Designing a minibinder for a lipocalin-like protein

The target is a lipocalin-like domain-containing protein from Bacteroidota.

Target sequence: MKKMLTLSLCMILLLSAFSCKKKSVESAFNGTWELRYIEGIQIAGADPNFKAGNGNVLKFSESNYERYVDHQLIDSGTFAFQKEEVRINNSQSNYSILLKNNEKVYINLSGKKLIVFYGQIAADGVENHYEKQ

Starting binder sequence: DERLRRAEAAVEKVRRLYGAEVRRIGPRRFEITITDSDGEPHRIELDASGDLAIPPKPSRYALPVIIDILVVLRRR

Every structure here is a prediction, and every binding outcome is inferred from those structures rather than measured.

1. Problem: Does R60H, in the binder's second helix, strengthen predicted binding to the target? Solution: Yes, predicted binding strengthens, and this variant becomes the running best. The arginine rests against target D47 and F50, forming a salt bridge with D47 and a hydrogen bond to the N49 backbone. Histidine keeps the packing and bonds to the backbones of both D47 and N49, while binder L63 loses touch with target A46. The salt bridge is evidently dispensable, and a more compact side chain may suit this target loop.

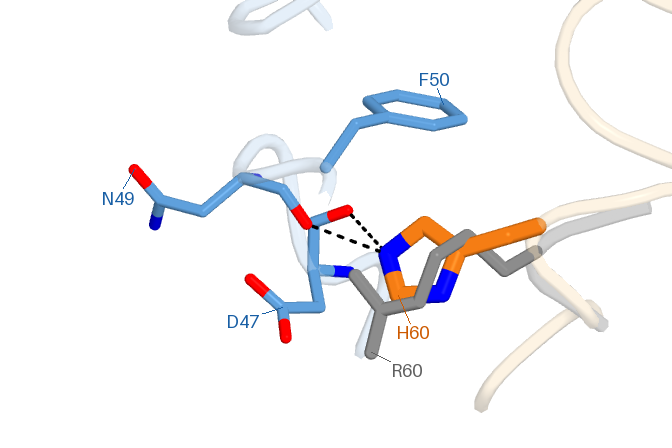
R60H beside target D47, N49 and F50, with the old side chain gray, the new one orange and target residues blue. These views use one predicted model apiece and draw its polar contacts as dashes; the description keeps to bonds found in a majority of the models.

2. Problem: Does H60N improve modelled binding? Solution: No, the swap is predicted to be roughly neutral, so histidine stays. Asparagine keeps the hydrogen bond to the backbone of target D47 and the contact with F50, but gives up the N49 bond and the packing against D47. A small polar residue seems to serve about as well.

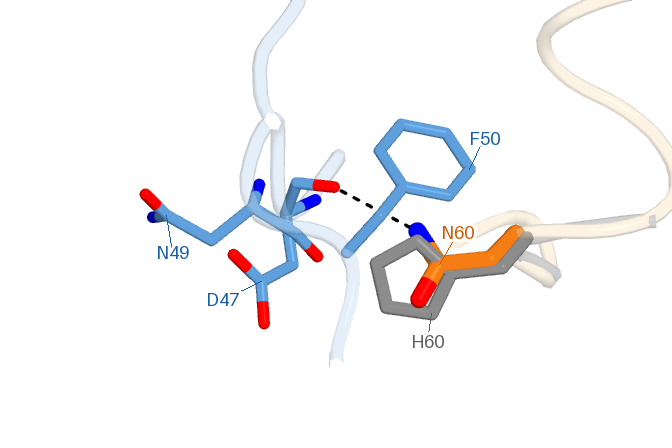
H60N with target D47, N49 and F50.

3. Problem: Would the K57P variant, altered in the loop before the binder's second helix, outcompete the running best? Solution: Plausibly not; the predictions look evenly matched, and lysine stays. Binder K57 lies against target G45 and shares a backbone hydrogen bond with A44. Proline makes no lasting contact, while binder I67 picks up target I38. Either the lost contacts matter little, or the new packing and a stiffer loop compensate.

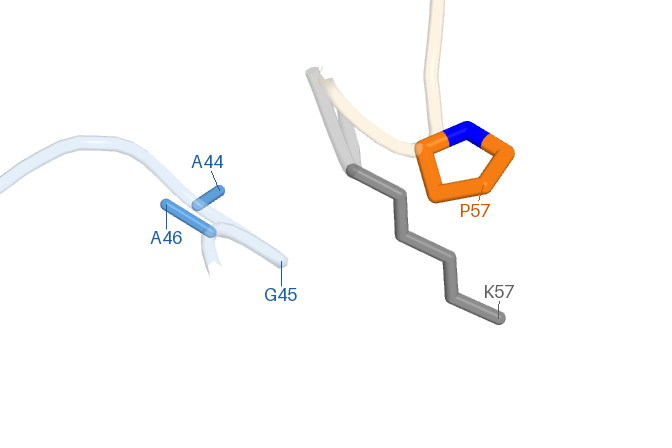
K57P with target A44, G45 and A46.

4. Problem: Could D68S boost the binder's predicted hold on the target? Solution: No, predicted binding falls sharply, and the swap is dropped. Binder D68, in the second helix, forms a salt bridge with R67 on a target strand. With serine, the binder cannot be placed reliably, so its contacts are unknown. The likely lesson is that this charge pair anchors the helix, a job that a short, neutral side chain cannot do.

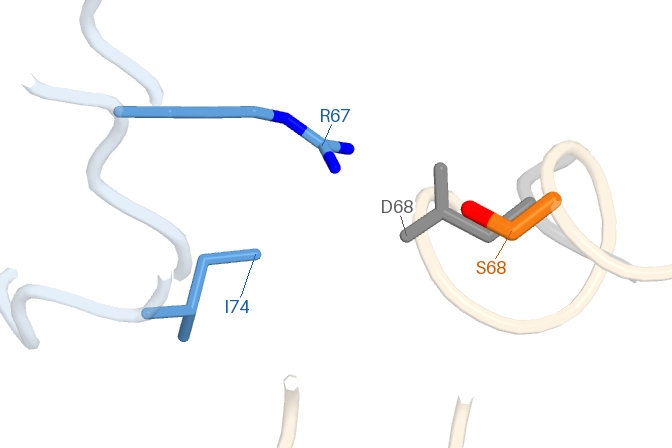
D68S, laid onto the earlier design's pose, with target R67 and I74.

5. Problem: Do I67V and D68G together leave predicted affinity intact? Solution: No, computed affinity drops steeply, and the running best stands. Binder I67 touches target V126, and binder D68 pairs with target R67, but the variant has no dependable binding arrangement. Glycine removes the charge and tends to loosen helices. That fits the D68S result, although this variant cannot separate the two swaps.

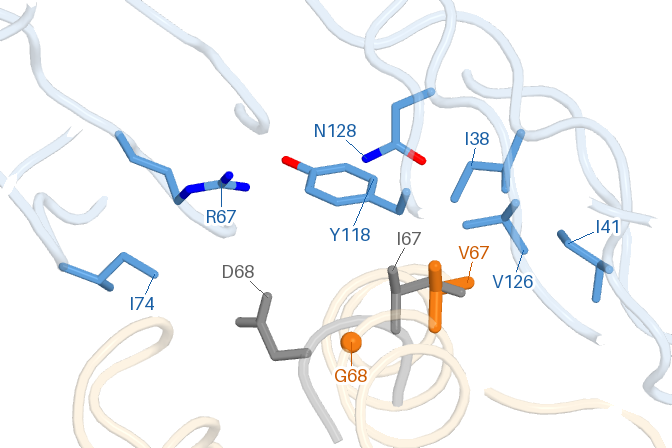
I67V and D68G with target I38, I41, R67, I74, Y118, V126 and N128.

6. Problem: Do Y18I and L63Q strengthen modelled binding? Solution: No, it is predicted to get much weaker, and neither is kept. Binder Y18, in the first helix, covers target V69 and I74, while binder L63, in the second, meets target I41 and F50. Where the variant sits is uncertain. Losing an aromatic ring and putting a polar amide among nonpolar groups could each do harm, and their shares are unknown.

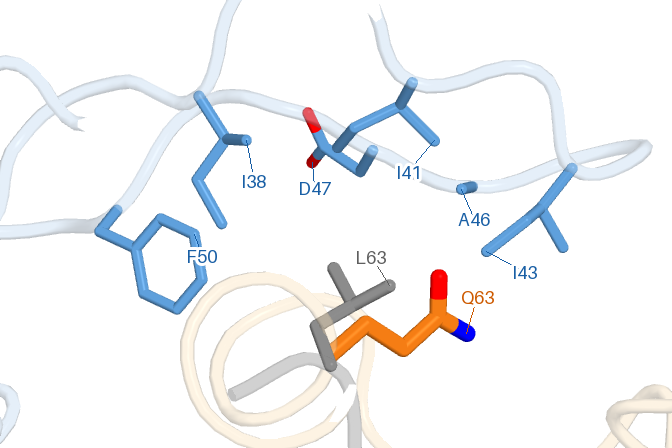
L63Q, laid onto the earlier design's pose, with target I38, I41, I43, A46, D47 and F50.

7. Problem: Does L17T, in the binder's first helix, improve predicted binding? Solution: No, it makes predicted binding far worse, so leucine stays. Leucine leans on target I74 and D75, whereas threonine only grazes I74. Binder K57 also loses target A44 and G45, although binder L63 and P64 gain contacts. Threonine is shorter and less comfortable in a helix, so it may thin the local packing and shift how the binder sits.

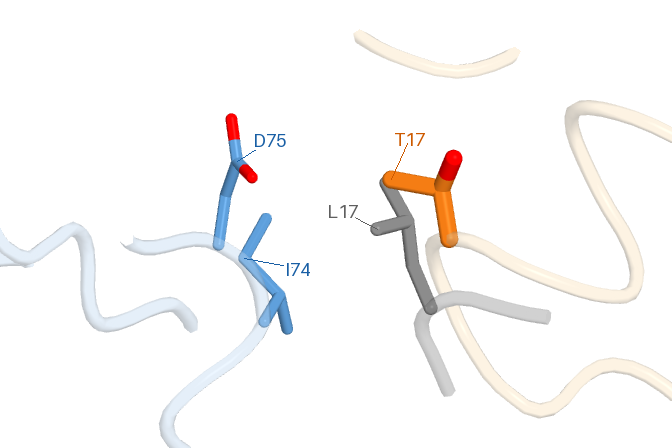
L17T with target I74 and D75.

8. Problem: Would the H60S variant outcompete the running best? Solution: Plausibly not; the two are about level in the predictions, and H60 remains. Serine still touches target F50 but lacks histidine's bonds to the D47 and N49 backbones. Meanwhile, binder L63 gains target I38 and A46. Those hydrogen bonds therefore look optional, perhaps because nearby packing can make up for them.

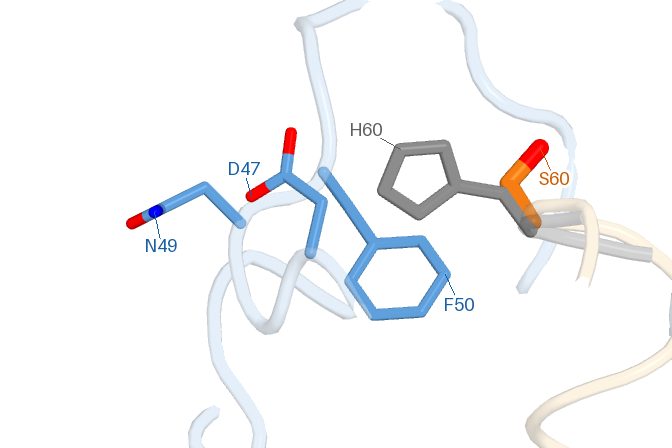
H60S with target D47, N49 and F50.

9. Problem: Could S37E, in a binder loop, boost the modelled grip on the target? Solution: No, it is expected to reduce binding greatly, and it is set aside. Serine hydrogen-bonds to target D70 through both backbone and side chain. Glutamate keeps the backbone bond and presses against target D70 and H71, but brings its negative charge close to that of D70. Repulsion probably outweighs the packing, especially with binder D36 already nearby.

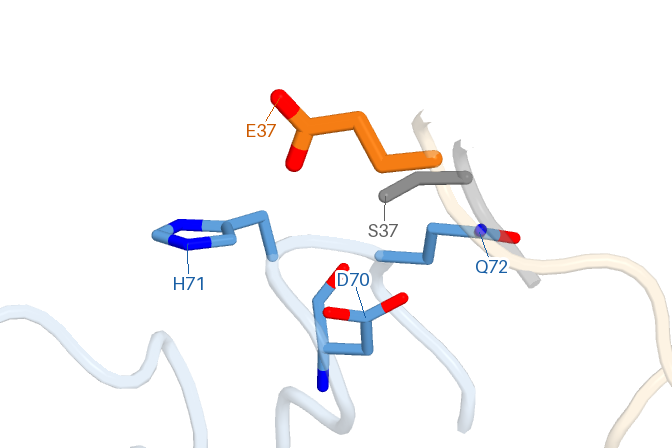
S37E with target D70, H71 and Q72.

10. Problem: Does H60Y leave computed affinity intact? Solution: No, predicted affinity drops, and histidine is retained. Tyrosine keeps only the contact with target F50, losing the backbone bonds to D47 and N49. Serine loses those same bonds without penalty, so their absence is not a sufficient explanation. More plausibly, the large ring fits poorly against this loop.

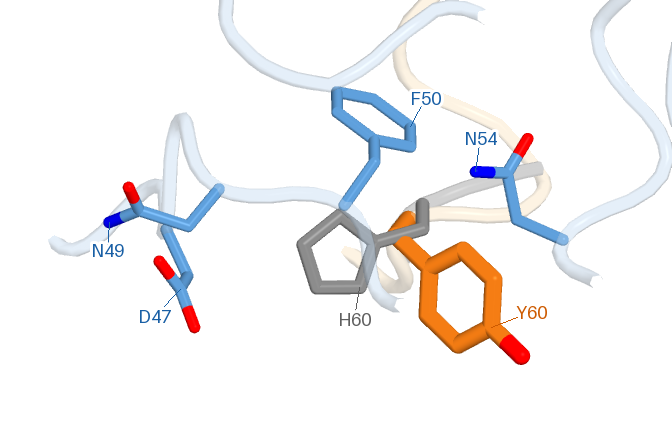
H60Y with target D47, N49, F50 and N54.

11. Problem: Do L17F and H60P strengthen predicted binding? Solution: No, modelled binding gets far weaker, and both are discarded. Phenylalanine merely brushes target I74 and D75, where leucine sits snugly. Proline loses histidine's hydrogen bonds and hardly reaches target F50, although binder P64 gains contact with that residue. A poorly fitting ring, a constrained backbone or both could be responsible.

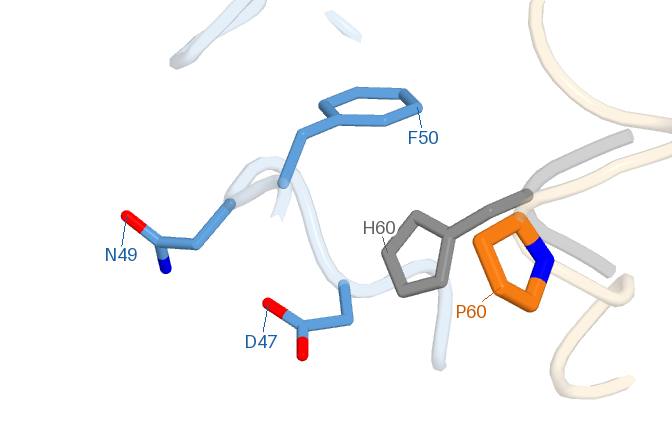
H60P with target D47, N49 and F50.

12. Problem: Do H60R and L63I improve modelled binding? Solution: No, the pair is roughly neutral in the prediction, and the running best is unchanged. Arginine restores the salt bridge to target D47. Isoleucine keeps target F50 and trades I41 for A46, while binder I66 gains target I43. Since arginine alone fares worse than histidine, L63I may offset its cost, but that swap is not tested here on its own.

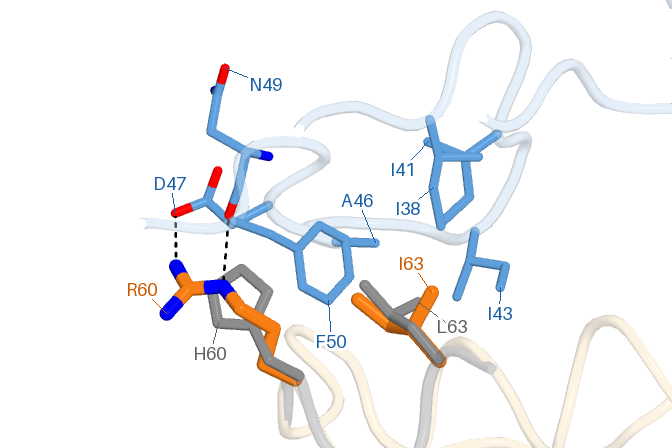
L63I and H60R with target I38, I41, I43, A46, D47, N49 and F50.

13. Problem: Would the Y61K variant outcompete the running best? Solution: Yes, the prediction suggests it would, and it becomes the running best, carrying R60H with it. The tyrosine, in the binder's second helix, lies against target V69 and D70. Lysine gives up V69 but forms a salt bridge with D70, and binder P64 gains target F50. A positive charge plausibly suits this acidic spot, complementing the lesson of S37E.

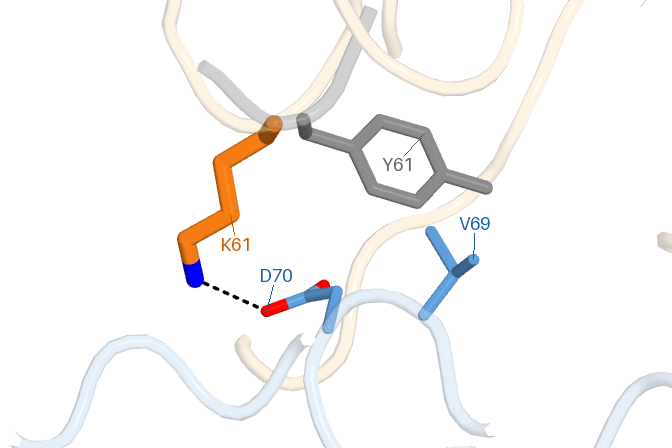
Y61K with target V69 and D70.

14. Problem: Could T33I and I67V together boost the binder's predicted hold? Solution: Yes, they are expected to boost binding, and both join the running best. Position 33, in the binder's second strand, has no persistent target contact before or after. Valine at 67 keeps target V126 and adds I38. Elsewhere, the backbone of binder T35 gains a hydrogen bond to target Q72, and binder K57 loses target G45. Neither swap can take sole credit, but valine's acceptability here points to D68G as the likelier trouble in variant 5.

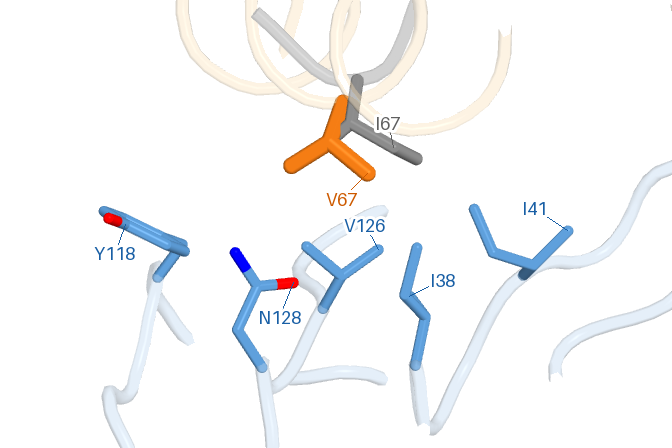
I67V with target I38, I41, Y118, V126 and N128.

15. Problem: Does L63F leave predicted affinity intact? Solution: No, computed affinity drops, so leucine stays. In the running best, leucine touches only target F50, while phenylalanine also reaches I41, I43 and A46. Binder I66 and V67 gain packing too. However, binder T35 loses its bond to target Q72, and binder P56 and K57 let go of target A44. The ring may gain local contacts by pushing other parts of the interface apart.

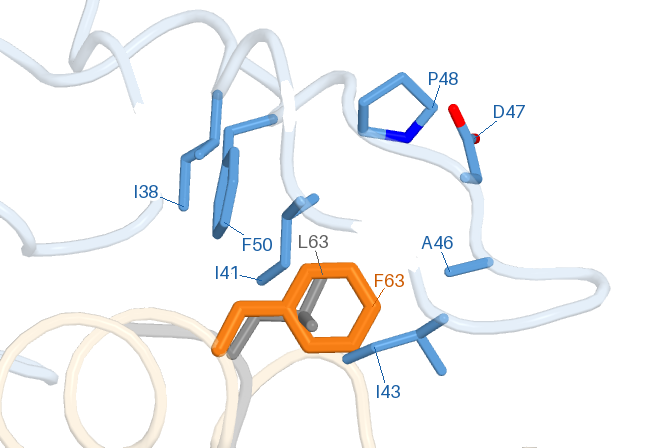
L63F with target I38, I41, I43, A46, D47, P48 and F50.

16. Problem: Does S37A strengthen modelled binding? Solution: No, predicted binding stays about the same, and serine is kept. Alanine loses the side-chain hydrogen bond to target D70 and the packing against D70 and H71, but preserves the backbone bond. The hydroxyl thus seems to add little, suggesting that S37E suffers from the charge or bulk it introduces.

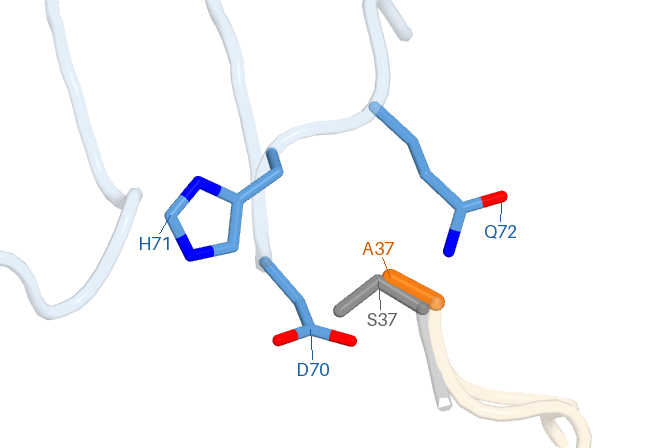
S37A with target D70, H71 and Q72.

The best design overall is variant 14, which carries T33I, R60H, Y61K and I67V. It is predicted to bind far better than the starting design, and its interface is modelled with confidence.

Final binder sequence: DERLRRAEAAVEKVRRLYGAEVRRIGPRRFEIIITDSDGEPHRIELDASGDLAIPPKPSHKALPVIVDILVVLRRR

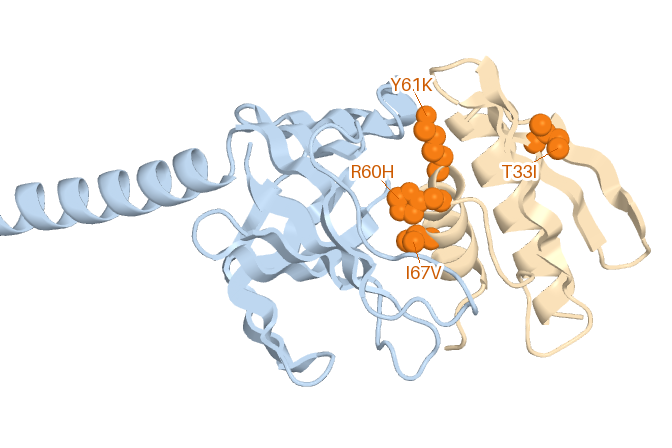
The final complex, with the target pale blue, the binder pale orange and side chains that differ from the start as orange spheres.

What does this target want from a binder? The predictions favor a second helix that offers complementary charges: an acid at binder position 68 for target R67, and lysine at 61 for target D70. Around these they favor moderately sized nonpolar side chains, with binder L63 and P64 on target F50, binder V67 on target I38 and V126, and binder V71 on target Y118. The benefit of valine at 67 is seen only together with isoleucine at 33.

In the first helix, they favor keeping Y18 over target V69 and I74, though it is never changed alone, and leucine at 17, though it is not among the final design's steady contacts. Binder position 60 does best with histidine, asparagine or serine beside target F50, and position 37 with a small, uncharged residue whose backbone bonds to target D70.

The predictions argue against removing the binder's charge at 68, adding an acid at 37, shortening 17 to threonine, or placing tyrosine at 60 or phenylalanine at 63. Extra contacts at one position are a poor guide to predicted binding unless the rest of the interface holds.